The target was an acyl carrier protein from Alphaproteobacteria, a member of the family of small proteins that hold growing acyl chains during fatty acid synthesis. The site lay mostly on its helices and an adjoining loop, where exposed hydrophobic side chains sat among acidic ones. The binder was an antibody Fv, made of heavy-chain (HC) and light-chain (LC) variable domains.

Target sequence: MNDITAEVRDIIVFHLGVPEAKITHDARFKDDLGADSLDLVEIVMTCEERFDLEIPTKAAVTLATVGDVVRYIETRQAEPAAPAKSVAVRRPRLSFG

Starting design: VH: QVQLQESGAEVMKPGASVKISCKATGYTFTRYAMEWMKQRPGGGLEYIGEIIVRVGMTYYNEKFKGKATFTADTSSNTAYMQLSSLTSEDSAVYYCARGHLGTLYWGQGTTLTVSS VL: DIELTQSPATLSVTPGDSVSLSCRASQSIYKNLHWYQQKSHEPPRLLIKYASQSASGIPSRFSGSGSGTDFTLSINSVETEDFGMYFCGQKFKGRRTFGGGTKLEIK

Co-folded model of the target and the binder:
């Protein structure tokens, strides 16, 4: 049904090694899943590659829960192929895509 | 296709420093971490740490803190590892590898020999 | 850190034999276990990812199984080019560890 949610859960299991049952929509990466800053950066970068997206660093820091990541990806994949807003030159590639 | 080309073999004296390079081609350099490993002759593989190339964030295995320093140059798609205060215990083959979903794509390795 | 224990340390076999290599993790890592082959004077090469998925271009005689703490790499009908070292590896919470390796050598 929601392939994005299943893929994000797989990514989180691969990086954090937590049981799938703990990876709920409202689960917080740091407080609930035990992620540190490096873990979060790696999870975000894996999402960018998997979904062929860019997640600017400004957006990435607002993604506190699993649901936040899923919603961000869903929103970006629902948009037409036209260019998404980006800060191309200075923007770190810690973006989705 | 993914290629990681490391700098050539090094022969160094104790106390010196060395900088090993790893040039990446065939993929988007800033989308992946670069990881570094050590392998002594006849020994197992040791994880030194990684750099998140895009932002310069690093992680070092405790054993290598103060020994290894990672940098990356996105204009040349090249990652670097500097090893300081060399001793004979640093003699090994050093690999860079692109990390992807917990797996690794390895460079050819750089042999470092530290001898008096 | 998650310790990976490989056994046996050495396997001596004749080409055509089928063999199994073991890797045990000190705690559950789900299916996050990868196998690498390292031939003499070469870097490691990814064989099997996520316990059982063949990497691109890997001959079908290599297969992997297991989950949790116990993992197996199987080589059906060993060929002469298969001799060398085999390592298991994993990454958990930003930390990577490897098993000590299994040497596959000709009897």
């Amino acid at each position: 049904m929601n392939d994005i949610t299943a893929e994000v859960r797989d990514i989180i299991v691969f990086h954090l090694g937590v049981p799938e049952a703990k990876i709920t929509h409202d689960a917080r990466f740091k407080d609930d899943l035990g992620a540190d800053s490096l873990d979060l950066v790696e999870i975000v970068m894996t999402c960018e590659e998997r979904f062929d997206l860019e997640i600017p660093t400004k957006a990435a820091v607002t993604l506190a829960t699993v649901g936040d990541v899923v919603r961000y990806i869903e929103t970006r994949q629902a948009e037409p192929a036209a260019p998404a807003k980006s800060v191309a030159v200075r923007r770190p590639r810690l973006s989705f895509g | 296709q993914v290629q990681l080309q490391e700098s050539g073999a090094e022969v160094m004296k104790p106390g010196a420093s060395v900088k090993i390079s790893c040039k990446a081609t065939g993929y988007t350099f800033t989308r992946y971490a670069m990881e570094w490993m050590k392998q002594r002759p006849g020994g197992g593989l040791e994880y030194i740490g990684e750099i998140i190339v895009r932002v310069g964030m690093t992680y070092y295995n405790e054993k290598f803190k103060g020994k290894a320093t990672f940098t990356a140059d996105t204009s040349s798609n090249t990652a670097y590892m500097q090893l300081s205060s060399l001793t004979s215990e640093d003699s090994a083959v050093y690999y860079c590898a692109r990390g992807h979903l917990g797996t690794l794509y390895w460079g050819q390795g750089t042999t470092l020999t530290v001898s008096s | 850190d998650i310790e990976l224990t490989q056994s046996p340390a050495t396997l001596s076999v004749t080409p055509g034999d089928s063999v199994s290599l073991s890797c045990r993790a000190s705690q559950s890592i789900y299916k996050n276990l990868h196998w690498y082959q390292q031939k003499s004077h070469e870097p490691p090469r990814l064989l099997i990812k996520y316990a059982s998925q063949s990497a691109s271009g890997i001959p079908s005689r290599f297969s992997g199984s297991g989950s949790g703490t116990d993992f197996t790499l199987s080589i059906n009908s060993v060929e002469t080019e298969d001799f060398g070292m085999y390592f298991c590896g994993q990454k958990f919470k930003g930390r990577r560890t490897f098993g000590g390796g299994t040497k596959l050598e000709i009897k």

Residues are numbered sequentially along each chain, not by an antibody scheme, and those without an HC or LC label belong to the target. All structures and outcomes came from computational prediction, and none was confirmed by experiment.

In the starting model, HC Ile52, HC Met57 and HC Tyr59 covered the target's helical surface between Ser37 and Met45, while HC Tyr32 and HC His100 met Glu49. The light chain lay along the stretch from Val13 to Gly17. Salt bridges joined HC Arg54 to Glu48 and LC Lys91 to Glu42. Each step introduced one mutation into the incumbent, the best design up to that point.

The first step, HC Arg54Glu in CDR-H2, made the modelled interaction far weaker. The arginine had paired with Glu48, whereas the mutant could not be placed on the target with confidence, leaving its contacts unknown. Replacing an attraction with a repulsion between carboxylates was the likely cause. The starting design remained the incumbent.

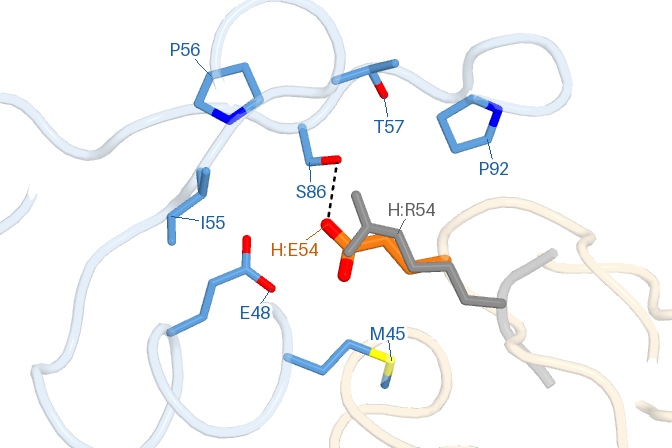
HC Arg54Glu is shown with the old side chain in gray, the new one in orange and target residues, including Met45, Glu48 and Ile55, in blue. Dashes in these pictures mark polar contacts in a single prediction; only those that persist from model to model count as bonds in the text.

With LC Asn32Trp in CDR-L1, predicted affinity increased. The asparagine had touched Phe14 and hydrogen-bonded to the backbone of Val13; the tryptophan lay against both Asp10 and Phe14, and the binder shifted on the target. LC Lys31 gained a salt bridge to Asp10, and LC Phe92 reached Val13 and Phe14. In exchange, HC Ile52 left Val41, HC Tyr59 left Leu38 and LC Tyr50 left Phe14. The broad indole ring seemed to support a better fit along this helix, and the mutation was carried forward.

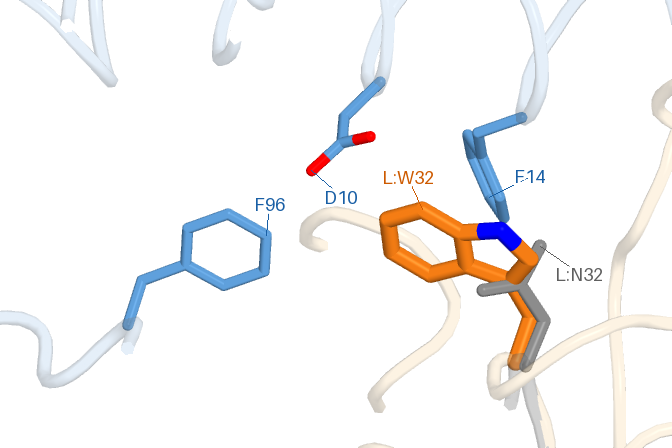
LC Asn32Trp is shown beside target Asp10 and Phe14, with the old binder laid onto the new pose.

At the same position, LC Trp32Leu decreased predicted affinity sharply. Leucine still touched Phe14 but did not reach Asp10, and the pose moved again. The bridge from LC Lys31 to Asp10 disappeared, as did the contacts of LC Phe92 with Val13 and Phe14. The heavy chain recovered its packing on Val41 and Leu38, and HC Arg54 gained a hydrogen bond to the Ile55 backbone, without making up the loss. Hydrophobicity alone apparently could not replace the large, flat ring, so tryptophan stayed.

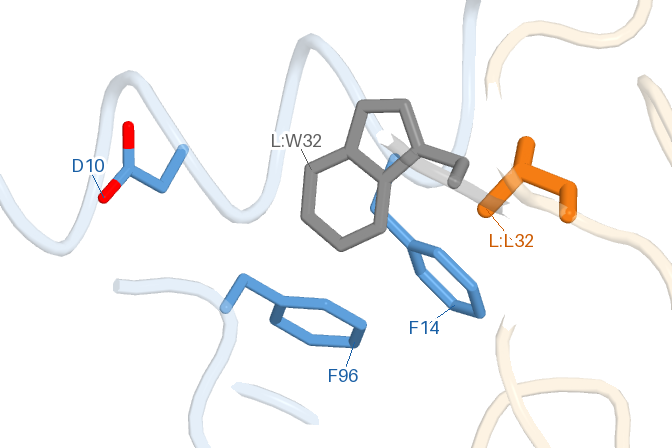
LC Trp32Leu is shown with target Asp10, Phe14 and Phe96.

HC Ala33Asp, in CDR-H1, left the modelled interaction much weaker and was discarded. The alanine had only grazed Met45, while the aspartate brought a negative charge close to Glu42. Repulsion there probably outweighed the new contacts that HC Arg54 made with Met45 and the backbone of Ile55.

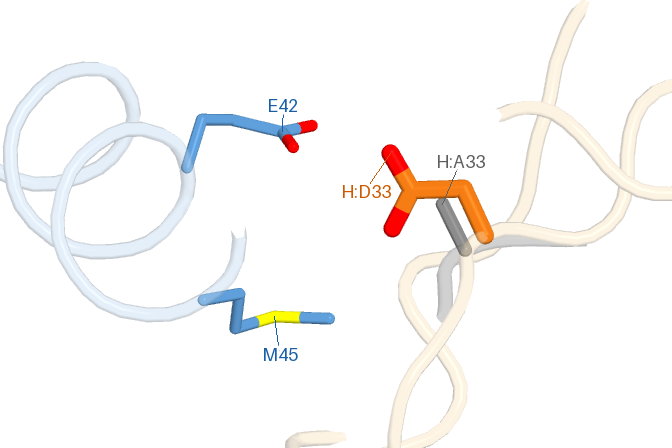
HC Ala33Asp appears alongside target Glu42 and Met45.

The framework mutation LC Lys49Arg produced a large decrease in predicted affinity, and the incumbent stood. Neither side chain made a stable contact with the target. Elsewhere, LC Lys31 lost its bridge to Asp10 and HC Tyr59 regained Leu38. An indirect effect of the bulkier guanidinium group was possible, but the contacts did not readily explain so large a change.

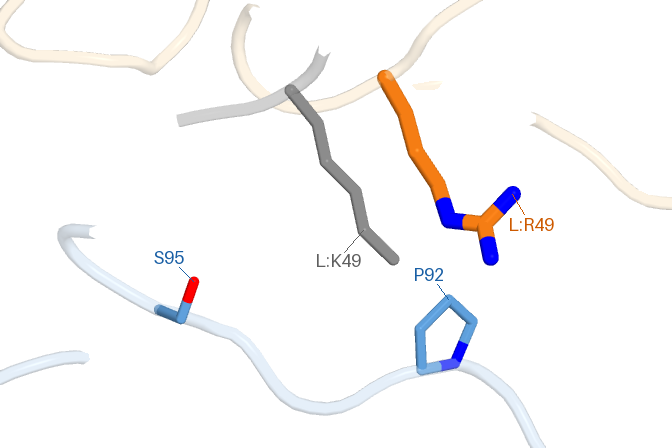
LC Lys49Arg is drawn with target Pro92 and Ser95.

In CDR-H3, HC Leu101Phe made the modelled interaction stronger. Leucine had rested on Phe14 and Thr46 in the incumbent; phenylalanine kept both and extended to Ile11 and Arg50. With no contacts changing elsewhere, the gain plausibly came from the larger ring filling more of the space between two target helices. This design became the incumbent.

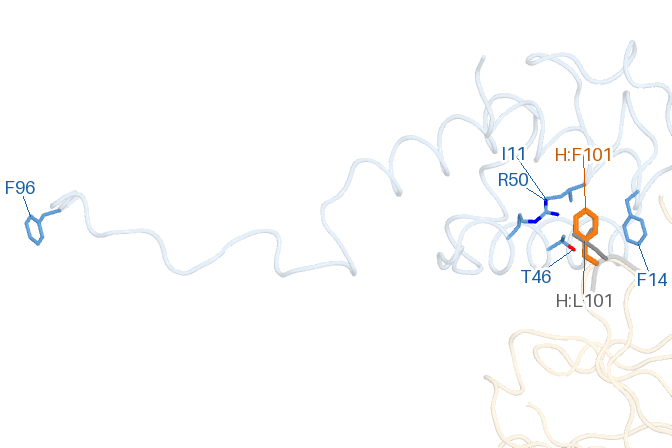
HC Leu101Phe is shown among target Ile11, Phe14, Thr46 and Arg50.

After HC Glu50Ser in CDR-H2, predicted affinity was essentially unchanged. The glutamate had sat near the like-charged Glu42, and the serine made no lasting target contact. HC Arg31 also gained packing against Glu49, and HC Ile52 against Val41. Removing an apparent repulsion thus brought no clear benefit, perhaps because LC Lys91 already offset the charge of Glu42. The mutation was not kept.

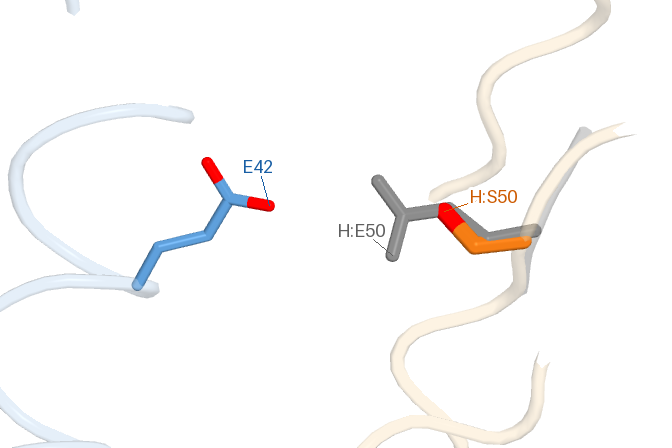
HC Glu50Ser is shown with target Glu42.

HC Arg31Lys, in CDR-H1, left the modelled interaction about as strong as before. In the incumbent, the arginine formed a salt bridge with Asp52, and the lysine paired with Glu54 instead. One acidic partner appeared to be worth about as much as the other, and arginine was retained.

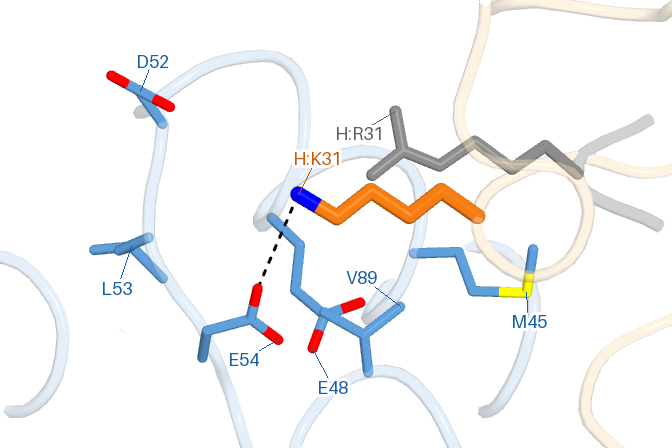
HC Arg31Lys appears with target residues including Glu48, Asp52 and Glu54.

The next step, LC Lys93Gly in CDR-L3, increased predicted affinity. The lysine had lain against Leu16 and Gly17 while its backbone hydrogen-bonded to that of Phe14. Glycine gave up the packing but kept the bond, which needs no side chain. LC Tyr30 now touched Glu20 and hydrogen-bonded to its backbone, and LC Lys91 reached Phe14, although HC Arg31 lost its bridge to Asp52. Less bulk or greater backbone freedom may have let the neighbouring residues settle more closely onto the target. The mutation joined the incumbent.

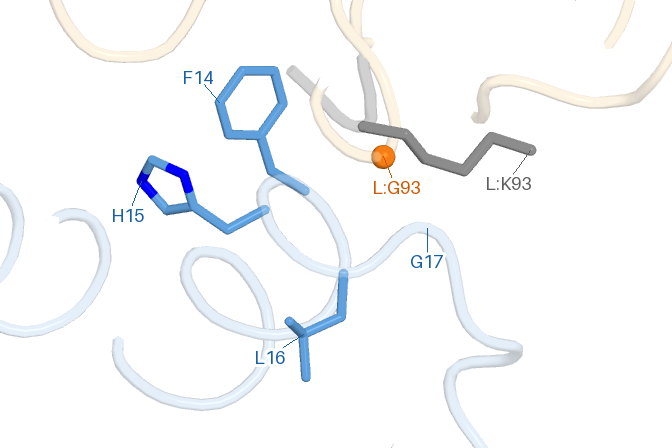
LC Lys93Gly is drawn with target Phe14, His15, Leu16 and Gly17.

LC Trp32Asn restored the starting residue in CDR-L1, and the modelled interaction became far weaker. Asparagine touched Phe14 but not Asp10, LC Lys31 lost its salt bridge, and LC Tyr30 no longer rested against Glu20. Both smaller replacements, one hydrophobic and one polar, had now forfeited the contacts with Asp10. This suggested that tryptophan helped position its neighbour as well as contributing its own surface, and it remained in place.

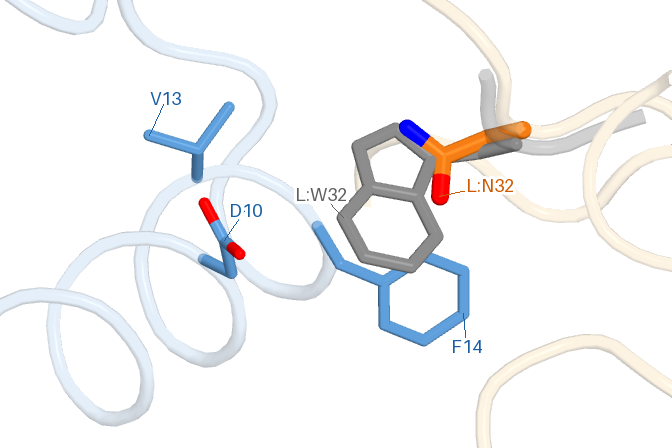
LC Trp32Asn is shown beside target Asp10, Val13 and Phe14.

Predicted affinity decreased with HC Tyr32Ile in CDR-H1. The tyrosine had lain against Glu49, whereas isoleucine only brushed Met45 and Glu49. Across the interface, LC Tyr30 lost its contact with Val13 and its hydrogen bond to Glu20. The shorter, branched side chain seemed a poor substitute for the ring, and the incumbent was unchanged.

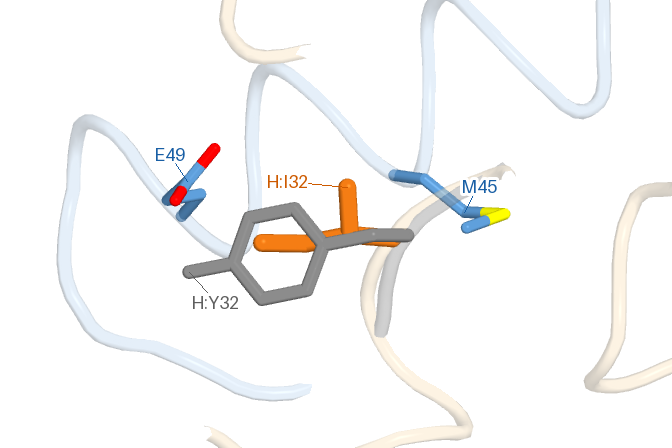
HC Tyr32Ile appears with target Met45 and Glu49.

HC Ile52Val, in CDR-H2, made no appreciable difference to the modelled interaction. Valine covered Leu38, Glu42 and Met45 just as isoleucine had, and nearby HC Val55 picked up a contact with Val41. The extra carbon of isoleucine therefore appeared dispensable, but without a gain the mutation was not adopted.

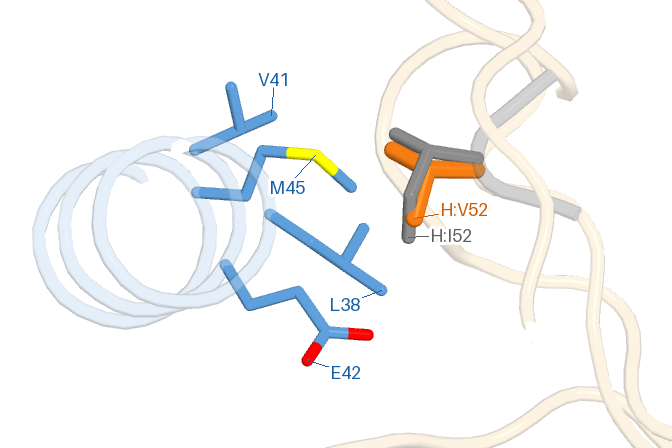
HC Ile52Val is shown among target Leu38, Val41, Glu42 and Met45.

With LC Lys31Arg in CDR-L1, predicted affinity held roughly level. Both side chains formed the salt bridge with Asp10, and no other contact changed. A positive charge on a long, flexible side chain seemed to matter more than the group that carried it. The incumbent kept its lysine.

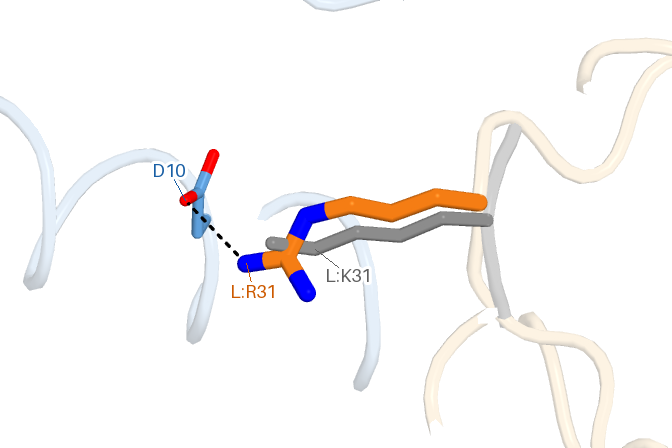
LC Lys31Arg is drawn with target Asp10.

The mutation HC Tyr32Arg weakened the modelled interaction and was set aside. Arginine preserved the tyrosine's packing against Glu49 and even added a salt bridge to it, so the contacts alone did not explain the result. The cost of desolvating and ordering a flexible, charged side chain may have exceeded what the new pair returned.

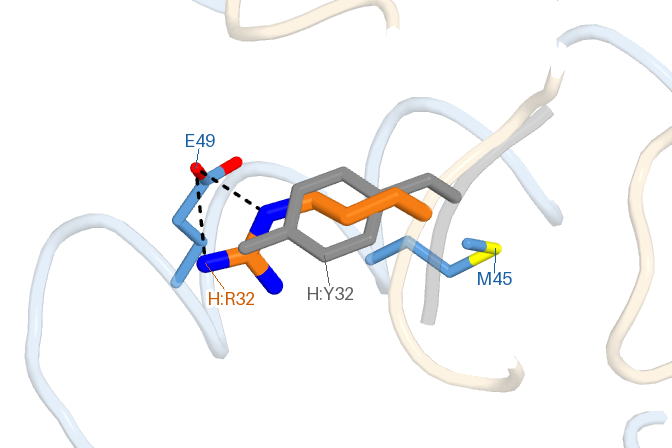
HC Tyr32Arg is shown beside target Met45 and Glu49.

In CDR-L3, LC Gly93Asn decreased predicted affinity. Asparagine retained the backbone hydrogen bond with Phe14 and touched Leu16 and Gly17, much as the original lysine had, while LC Tyr30 lost its packing and hydrogen bond at Glu20. With either lysine or asparagine here, local packing thus seemed to come at the expense of a more favorable arrangement of the light chain. Glycine was retained.

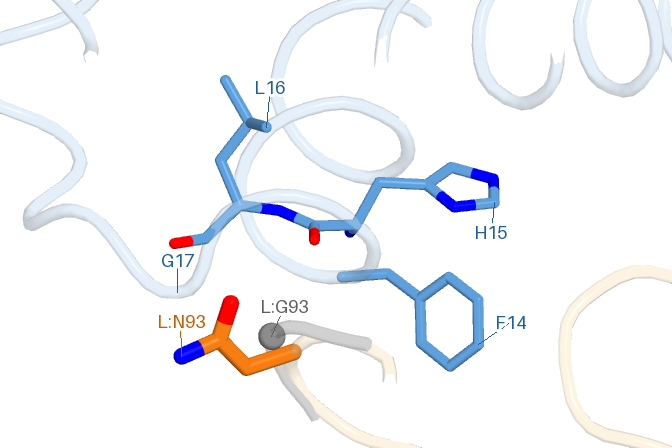
LC Gly93Asn appears with target Phe14, His15, Leu16 and Gly17.

HC Tyr32Met made the modelled interaction weaker, and the incumbent stood. Methionine lay against Glu49 as tyrosine had, but HC His100 lost its hydrogen bond to that residue, while HC Arg54 gained one to the Ile55 backbone. Since isoleucine, arginine and methionine all fell short, tyrosine probably offered something beyond simple contact, perhaps the rigid, flat shape of its ring.

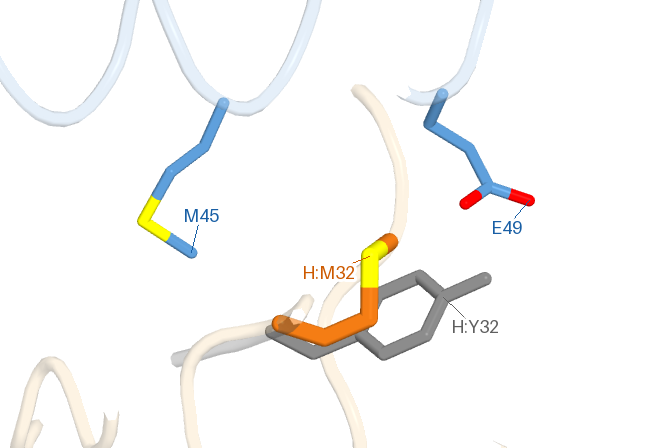
HC Tyr32Met is drawn with target Met45 and Glu49.

The best design overall carried LC Asn32Trp, HC Leu101Phe and LC Lys93Gly. Its predicted affinity was far higher than that of the starting design, and its interface was modelled with confidence.

Final design: VH: QVQLQESGAEVMKPGASVKISCKATGYTFTRYAMEWMKQRPGGGLEYIGEIIVRVGMTYYNEKFKGKATFTADTSSNTAYMQLSSLTSEDSAVYYCARGHFGTLYWGQGTTLTVSS VL: DIELTQSPATLSVTPGDSVSLSCRASQSIYKWLHWYQQKSHEPPRLLIKYASQSASGIPSRFSGSGSGTDFTLSINSVETEDFGMYFCGQKFGGRRTFGGGTKLEIK

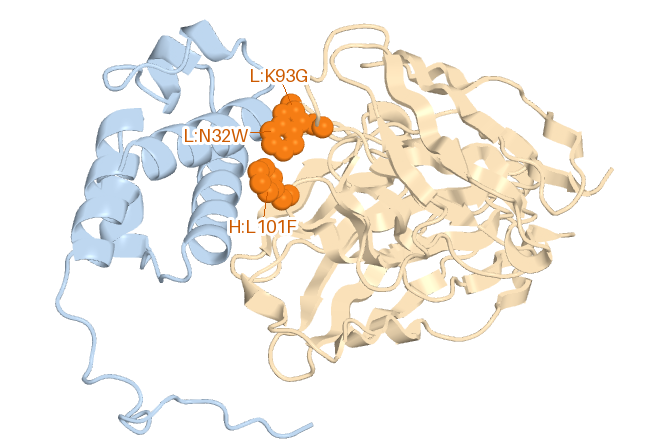
The whole final complex is shown with the target in pale blue, the binder in pale orange and the side chains that differ from the start as orange spheres.

Taken together, the predictions favored large aromatic side chains around the target's Phe14: tryptophan at LC 32, which also covered Asp10, and phenylalanine at HC 101, which reached Ile11 and Thr46. They favored glycine at LC 93, where the backbone bonded to Phe14 and LC Tyr30 could then engage Glu20, and tyrosine at HC 32 against Glu49. Either isoleucine or valine at HC 52 served to cover Leu38 and Met45. Around this packing, the preferred design met the target's acids with positive charges: arginine at HC 54 for Glu48, lysine or arginine at LC 31 for Asp10, and LC Lys91, which was never varied, for Glu42. The changes to avoid, by the same predictions, were new acidic residues at HC 33 or HC 54, smaller residues at LC 32, added bulk at LC 93, arginine at LC 49, and non-aromatic replacements at HC 32, even one that offered a salt bridge.